Q: A lysine on one of the target's strands faces the binder, flanked by acidic side chains from VH. The target is a DUF4160 domain-containing protein from Bacteroidota, and the binder is an antibody Fv.

Target sequence: MPTLFILFGFKFMFYSNDHTPIHIHAVRGGVSAKFNVLPDVVLVENNGMKPAELKLVESIVEENKDIIIERWNTFFNGNK

Starting design: VH: QITLKESGPTLVKPTQTLTLTCTVSGFSLTSAEVHWIRQPPGKALEWLGVIYGIGFTNYNAAFMSRLTITKDNSKNQVVLTMNNMDPVDTATYYCARDSDDYIALGYWGQGTLVTVSS VL: DIQMTQSPSSLSASVGDRVTITCKASQDIDEFLAWYQQKPGKAPKLLIYDASKRHTGVPDRFSGSGYGTDFTFTISSLQPEDIATYFCQQSLGTSWTFGQGTKLEIK

Backbone model:
Amino acid sequence: MPTLFILFGFKFMFYSNDHTPIHIHAVRGGVSAKFNVLPDVVLVENNGMKPAELKLVESIVEENKDIIIERWNTFFNGNK
Amino acid sequence: QITLKESGPTLVKPTQTLTLTCTVSGFSLTSAEVHWIRQPPGKALEWLGVIYGIGFTNYNAAFMSRLTITKDNSKNQVVLTMNNMDPVDTATYYCARDSDDYIALGYWGQGTLVTVSS
Amino acid sequence: DIQMTQSPSSLSASVGDRVTITCKASQDIDEFLAWYQQKPGKAPKLLIYDASKRHTGVPDRFSGSGYGTDFTFTISSLQPEDIATYFCQQSLGTSWTFGQGTKLEIK
């Protein structure tokens, strides 16, 4: 599972599947959350993150949305 | 067993480009981050940058104009390229890996001293 | 960039002494601070992560504490093999930074 970047103590990662919608995981120690990125950034799974952490992680995903989409397409469609 | 080892020239002339290779073993570059750190003799450690598993990079702003980190996942190699070397860039250069479970540099190469002089 | 100010710059102590080194961040870094030990001619070795957690195999005499901007590293009873330079390092931002280091010597 490749790490896209590390910020504010969170690893932002793609998991090894190629299913839509485009999604990213934020992981920190024993907690994690999953966000769909398109059409909008939406929390879809939370495993132990507190509301303040979720807001921070969501803002990071929003600010980096274009990069996340670009790297998703490269990683999962890179055989073209 | 996770290992990292730096290799490359030990002497570089001012203005030349430095190229160092970090060869890794015991893990996949697609699932781990590799950092470059340097240490001028007798001075503090300086973080240079990181390449993530997906290939995205972050650089120390002080070096980003002349620093590039690339990798070849199939060769287990991470490459540091630093342009326009100056005698103040004389340092021991390390590659290091972040840990799986926490955000700190748990695995280091032995380092390679690069001297920049005319 | 987040600046890490470490003090003292150097320190002499006797075997058995309690040693304390501090590290101050220029902004709040929560617990995202690590401590490294570096012996001459060797790569740094991770001792403490997340401000207070010992890395695997690190002796109990090494400890860390702090949250936010002020962090402390302690050796409870100095041993001869603890002669080294100690560095703190923050990992909160996209750019990581180390403290200036503290050189620890035996009297």

What surrounds that lysine?

A: Every structure and binding outcome here is computed, not measured. Numbering runs sequentially along each chain, and residues without a VH or VL label are the target's. The lysine, Lys11, forms salt bridges with VH Glu33 and VH Asp98. Nearby, VH Tyr52 lies along Thr3 to Ile6, while VH Ile54 and VH Phe56 reach helical residues. VL covers the loop at Phe8 and Gly9, along with Arg28.

Q: The first round is VH E33R+Y52T. How does it fare?

A: It ranks lower than the start, which remains the current lead. VH Glu33 pairs with Lys11 and hydrogen-bonds to Thr3, and VH Tyr52 offers a broad packing surface. The variant cannot be placed reliably, but arginine probably repels Lys11, and threonine would cover less of the strand. Either could be responsible.

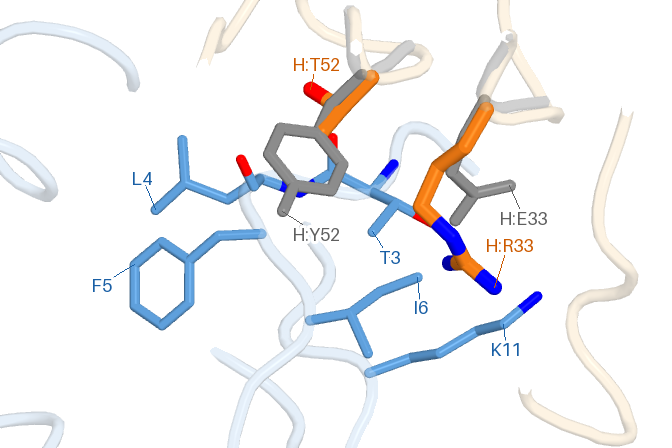
VH E33R+Y52T overlaid on the earlier pose, with old side chains gray, new ones orange, and target Thr3 to Ile6 and Lys11 blue. Throughout, dashed lines are the polar contacts of just the one model drawn; only those that persist from model to model count as bonds in the text.

Q: What about VH G53D+D100L?

A: The calculation disfavors it. VH Gly53 only grazes Pro2 and Thr3, as VH Asp100 does Lys11. With no dependable structure, I can only infer that aspartate crowds the glycine's space or that leucine removes useful charge near the lysine.

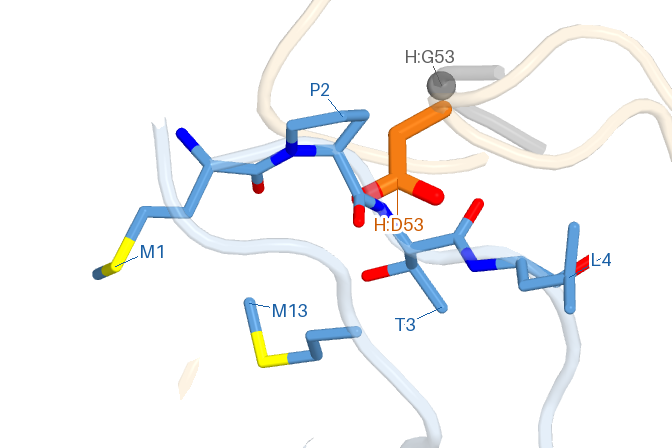
VH G53D overlaid on the earlier pose, near target Met1 to Leu4 and Met13.

Q: And VH T30I+G55Y?

A: That pair comes out behind in the prediction. VH Thr30 brushes Met1 and Pro2, and VH Gly55 has no lasting contact. The variant's placement is uncertain, and these sparse contacts do not explain the drop, though losing a glycine might strain CDR-H2.

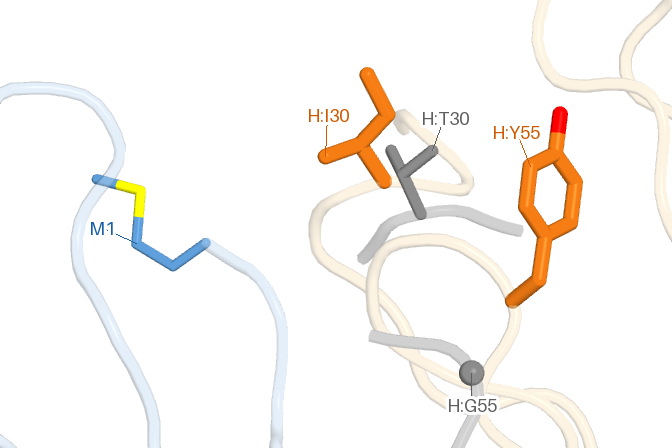
VH T30I+G55Y, with target Met1.

Q: What does VL L92K do?

A: It ranks about level, so the start stays ahead by default. VL Leu92, in CDR-L3, rests against Phe8 and shares a backbone hydrogen bond with it. Lysine could in principle keep that bond and pack with its carbon chain, but the model settles on no clear pose.

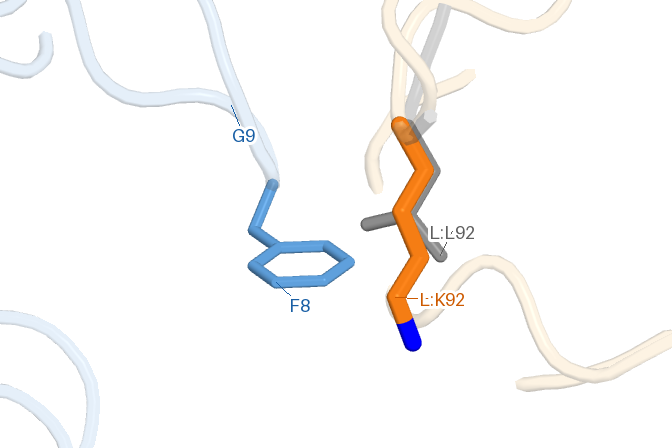
VL L92K beside target Phe8 and Gly9.

Q: How about VH Y52N + VL E31N?

A: This variant is less likely to bind, by the model. It removes the ring lying along Thr3 to Ile6 and the charge that pairs VL Glu31 with Arg28. Where the asparagines sit is unresolved, but a small neutral amide seems a poor substitute in either role.

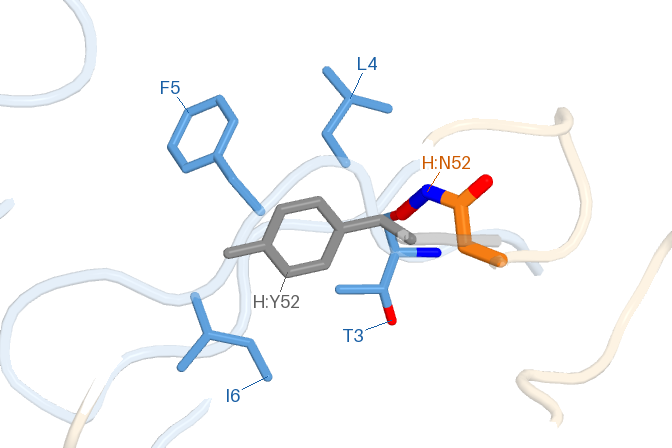
VH Y52N, with target Thr3, Leu4, Phe5 and Ile6.

Q: What happens with VH Y52M+G53Y?

A: It is computed to be unfavorable, and no trustworthy pose emerges. Methionine is hydrophobic but lacks the flat face that VH Tyr52 presents to the strand. Tyrosine at VH 53 also adds bulk close to Pro2 and Thr3. The effects cannot be separated.

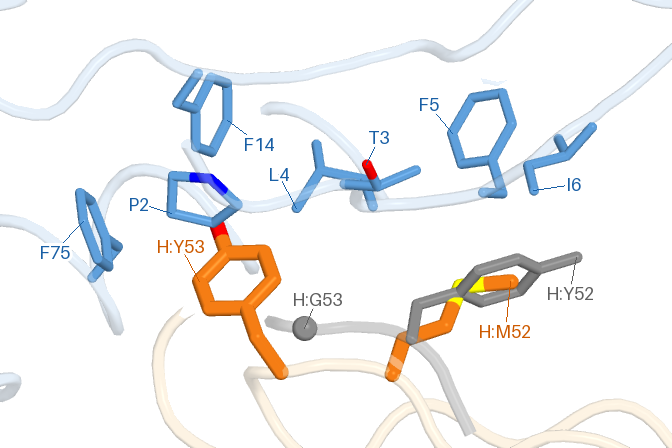
VH Y52M+G53Y among target Pro2 to Ile6, Phe14 and Phe75.

Q: And VH Y52N+I54D?

A: It ranks below the start. VH Ile54 nestles among Pro2, Leu4, Phe14 and Phe75, with its backbone bonded to that of Thr3. The new arrangement is uncertain, but burying a carboxylate in this oily patch is probably costly, on top of losing the tyrosine ring.

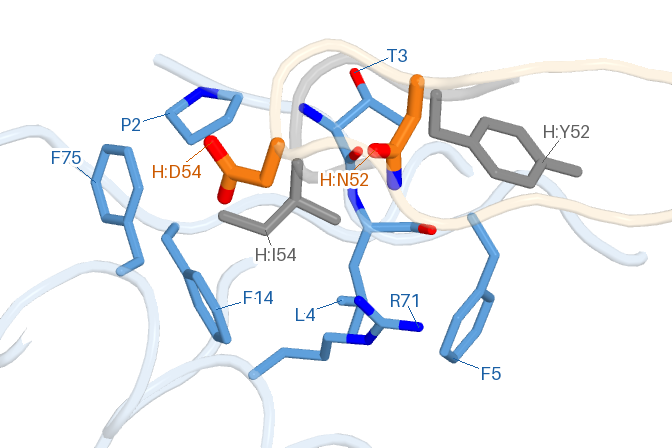
VH Y52N+I54D overlaid on the earlier pose, with target Pro2 to Phe5, Phe14, Arg71 and Phe75.

Q: What does VL L92F do?

A: It is favored by the calculation and becomes the current lead. Like leucine, phenylalanine lies against Phe8 and makes the backbone hydrogen bond to it. The contacts are the same and so do not explain the gain, though one aromatic ring may fit better against another.

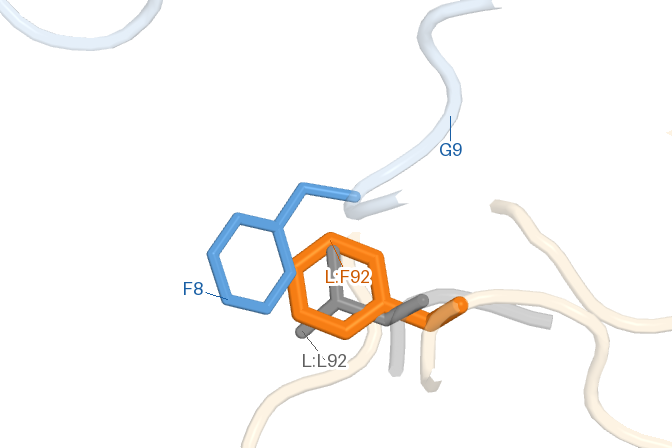
VL L92F beside target Phe8 and Gly9.

Q: On that background, how does VH S31D+F56D fare?

A: It comes out far ahead in the prediction, and both changes carry forward. VH Phe56 leans on Leu4 and Arg71 in the preceding lead; aspartate stays against Arg71 and adds a salt bridge. VH Ser31 hardly reaches Met1, whereas aspartate hydrogen-bonds to its backbone.

Elsewhere, VH Thr30 now meets Pro2 and Phe75, and VH Gly53 gains a backbone hydrogen bond with Thr3. Acids plausibly suit both the arginine and the target's amino terminus, letting the loops sit closer, but neither change can be credited alone.

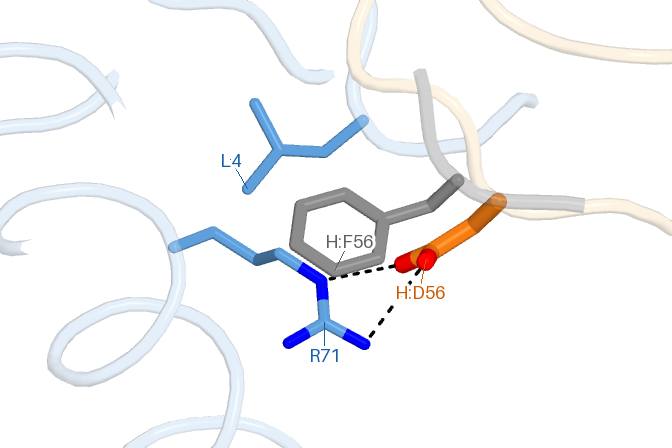
VH F56D, with target Leu4 and Arg71.

Q: What about VH D31S+D56T?

A: It ranks far lower than the current lead. Serine at VH 31 lets go of Met1. Threonine at VH 56 still touches Arg71 and bonds to the Leu4 backbone, but cannot form the salt bridge. The contacts just gained by VH Thr30 and VH Gly53 vanish too. The new hydrogen bond apparently falls short of replacing all that.

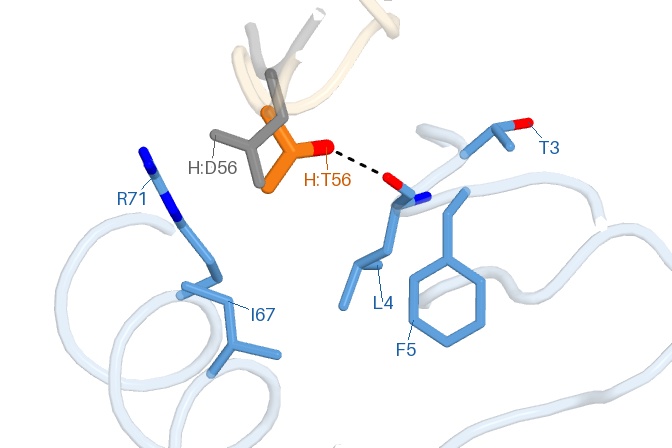
VH D56T, with target Thr3 to Phe5, Ile67 and Arg71.

Q: And VH D31W by itself?

A: The calculation disfavors it. Tryptophan lies against Met1 and makes a backbone hydrogen bond with Thr3, but the aspartate's bond to Met1 goes, as does the packing of VH Thr30 against Pro2. This single change suggests that a small hydrogen-bond acceptor suits the spot better than a large ring.

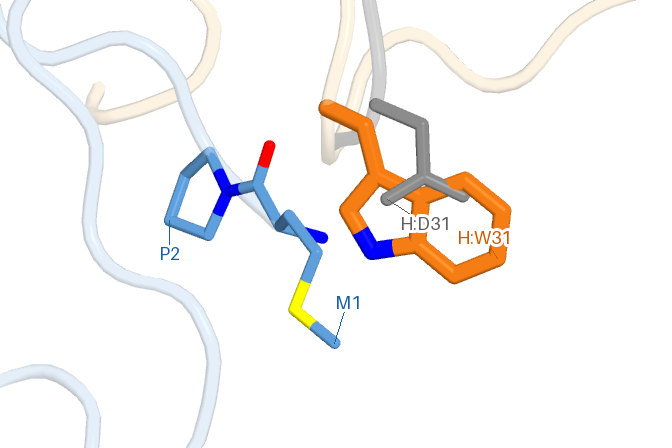
VH D31W beside target Met1 and Pro2.

Q: How does VH E33Y come out?

A: By the model, it is far less likely to bind. VH Glu33 bridges to Lys11, hydrogen-bonds to Thr3 and touches Ile6. The variant has no reliable pose, but tyrosine is neutral and bulky. Together with the earlier round containing arginine here, this points to a need for negative charge, limited size, or both.

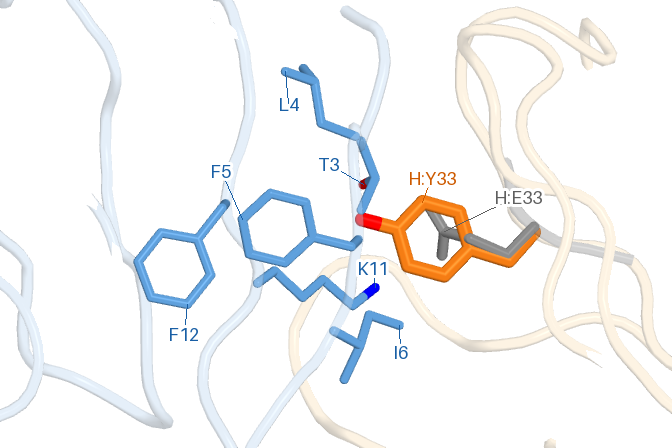
VH E33Y overlaid on the earlier pose, with target Thr3 to Ile6, Lys11 and Phe12.

Q: What of VH I54L+I103H?

A: It is computed to be strongly unfavorable, with its placement unresolved. In the current lead, VH Ile54 fits among Pro2, Thr3, Leu4, Phe14, Arg71 and Phe75, while VH Ile103, in CDR-H3, covers Ile6 and Gly9 to Lys11. Leucine branches differently and histidine is more polar, so either might spoil a close fit.

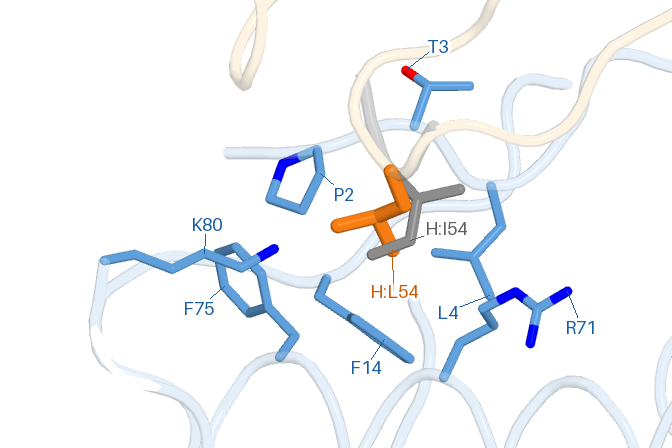
VH I54L overlaid on the earlier pose, with target Pro2 to Leu4, Phe14, Arg71 and Phe75.

Q: And VH G53E + VL F32P?

A: That pair falls far behind in the prediction. VH Gly53 bonds backbone to backbone with Thr3, and VL Phe32 rests on Gly9 and Arg28. No clear pose results. Glutamate may not fit so near the target's backbone, while proline removes the aromatic surface and could distort CDR-L1.

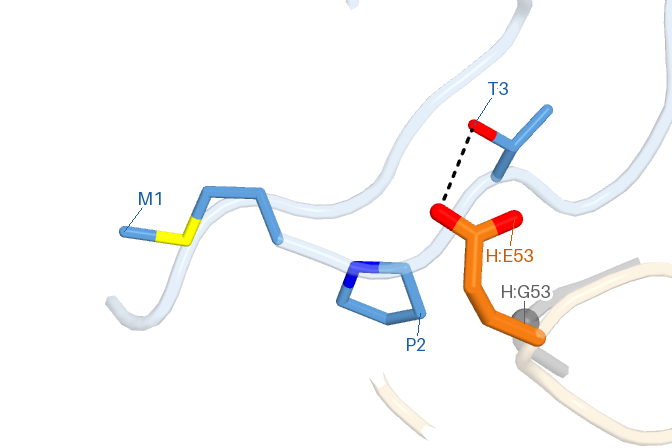
VH G53E near target Met1, Pro2 and Thr3.

Q: What happens with VL F32Q+S91F?

A: It ranks higher and becomes the current lead. Glutamine keeps the packing against Gly9 and Arg28, and phenylalanine at VL 91 only skims Gly9, as serine does. Ile6 gains contact with VL Trp96 and loses it with VH Glu33. A small repacking may be involved, but the contacts neither explain the gain clearly nor assign it to one change.

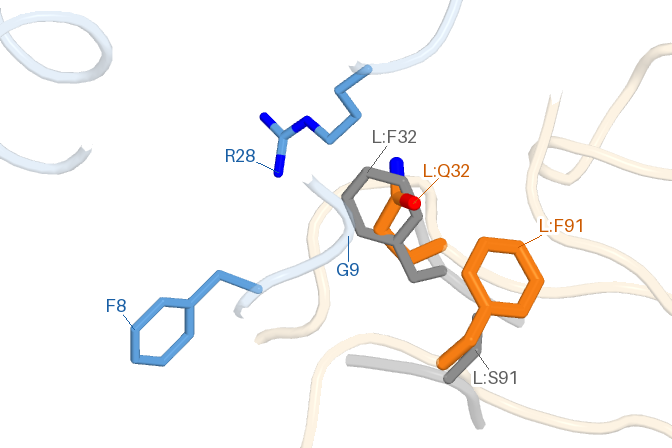
VL F32Q+S91F, with target Phe8, Gly9 and Arg28.

Q: How about VH S99E?

A: The prediction is essentially unchanged, and the current lead keeps its serine. Both residues hydrogen-bond to Lys11 through the backbone, which may be why the side chain matters little. The added acid forms no salt bridge with the target.

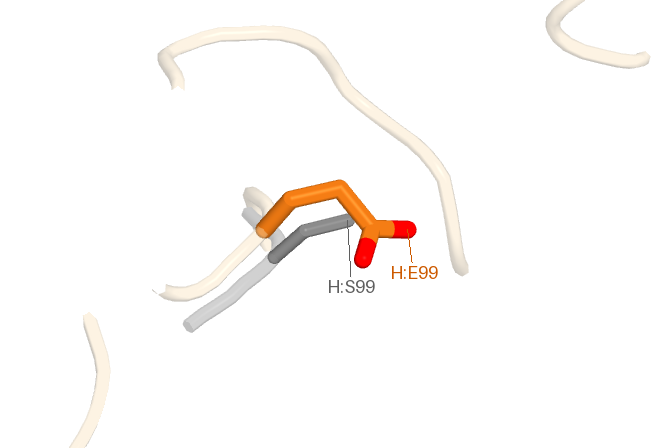
VH S99E, with no target residue close enough to draw.

Q: And VH D56S + VL D30R?

A: It is heavily disfavored by the calculation. Serine trades the Arg71 salt bridge for a hydrogen bond to the Leu4 backbone. VL Asp30 pairs with Arg28 in the current lead; arginine bonds to the Phe8 backbone but puts positive charge beside Arg28. VL Gln32 also loses Arg28, though VH Glu33 regains Ile6. Leaving the target's arginines without these acidic partners is the likely cost, in unknown shares.

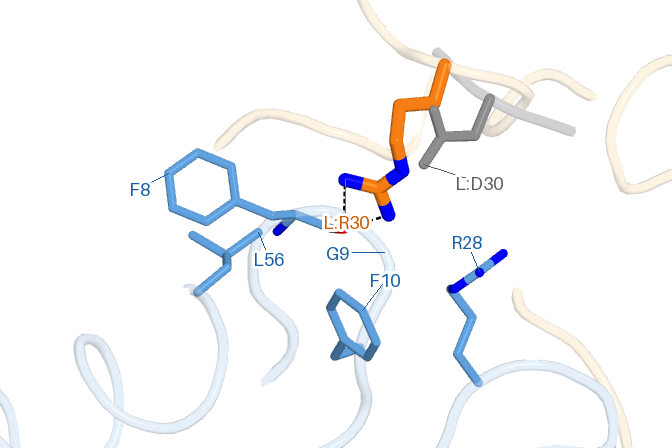
VL D30R, with target Phe8 to Phe10, Arg28 and Leu56.

Q: Which design ranks highest overall?

A: The one carrying VH S31D+F56D and VL F32Q+S91F+L92F. It ranks far above the start, and its interface is predicted with confidence.

Its sequence: VH: QITLKESGPTLVKPTQTLTLTCTVSGFSLTDAEVHWIRQPPGKALEWLGVIYGIGDTNYNAAFMSRLTITKDNSKNQVVLTMNNMDPVDTATYYCARDSDDYIALGYWGQGTLVTVSS VL: DIQMTQSPSSLSASVGDRVTITCKASQDIDEQLAWYQQKPGKAPKLLIYDASKRHTGVPDRFSGSGYGTDFTFTISSLQPEDIATYFCQQFFGTSWTFGQGTKLEIK

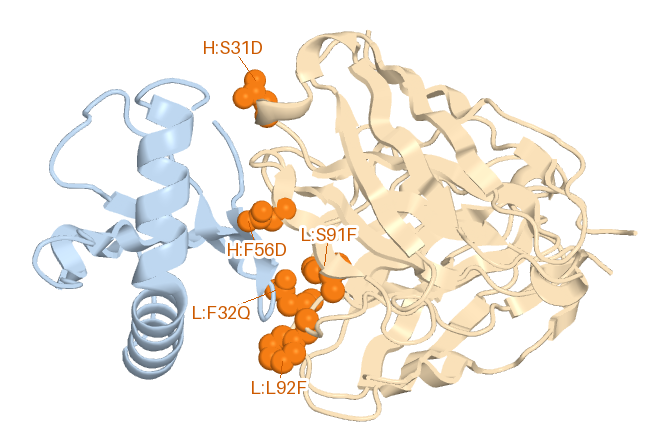
The whole final complex, with the target pale blue, the binder pale orange, and side chains that differ from the start as orange spheres.

Q: So what does this target want from a binder?

A: The predictions favor acids facing its basic residues: VH Glu33 and VH Asp98 at Lys11, VH Asp56 at Arg71, and VL Asp30 at Arg28. They also favor VH Asp31 at the Met1 backbone. Single changes support VH 31 and VH 33, whereas VH 56 and VL 30 rest on paired changes, and VH 98 on its modelled contact alone.

Between the charges, they favor fitted packing: VH Tyr52 along the strand, VH Ile54 in the patch around Leu4, Phe14 and Phe75, VH Ile103 over Ile6, and an aromatic ring at VL 92 against Phe8. Of these, only VL 92 is varied alone. VL Gln32 and VL Phe91 are favored as a pair.

The calculations argue against bulk or positive charge at VH 33, a large ring at VH 31, and neutral replacements for VH Asp56. More tentatively, they argue against any side chain at VH Gly53, polar substitutes at the VH packing positions, and positive charge at VL 30 beside Arg28.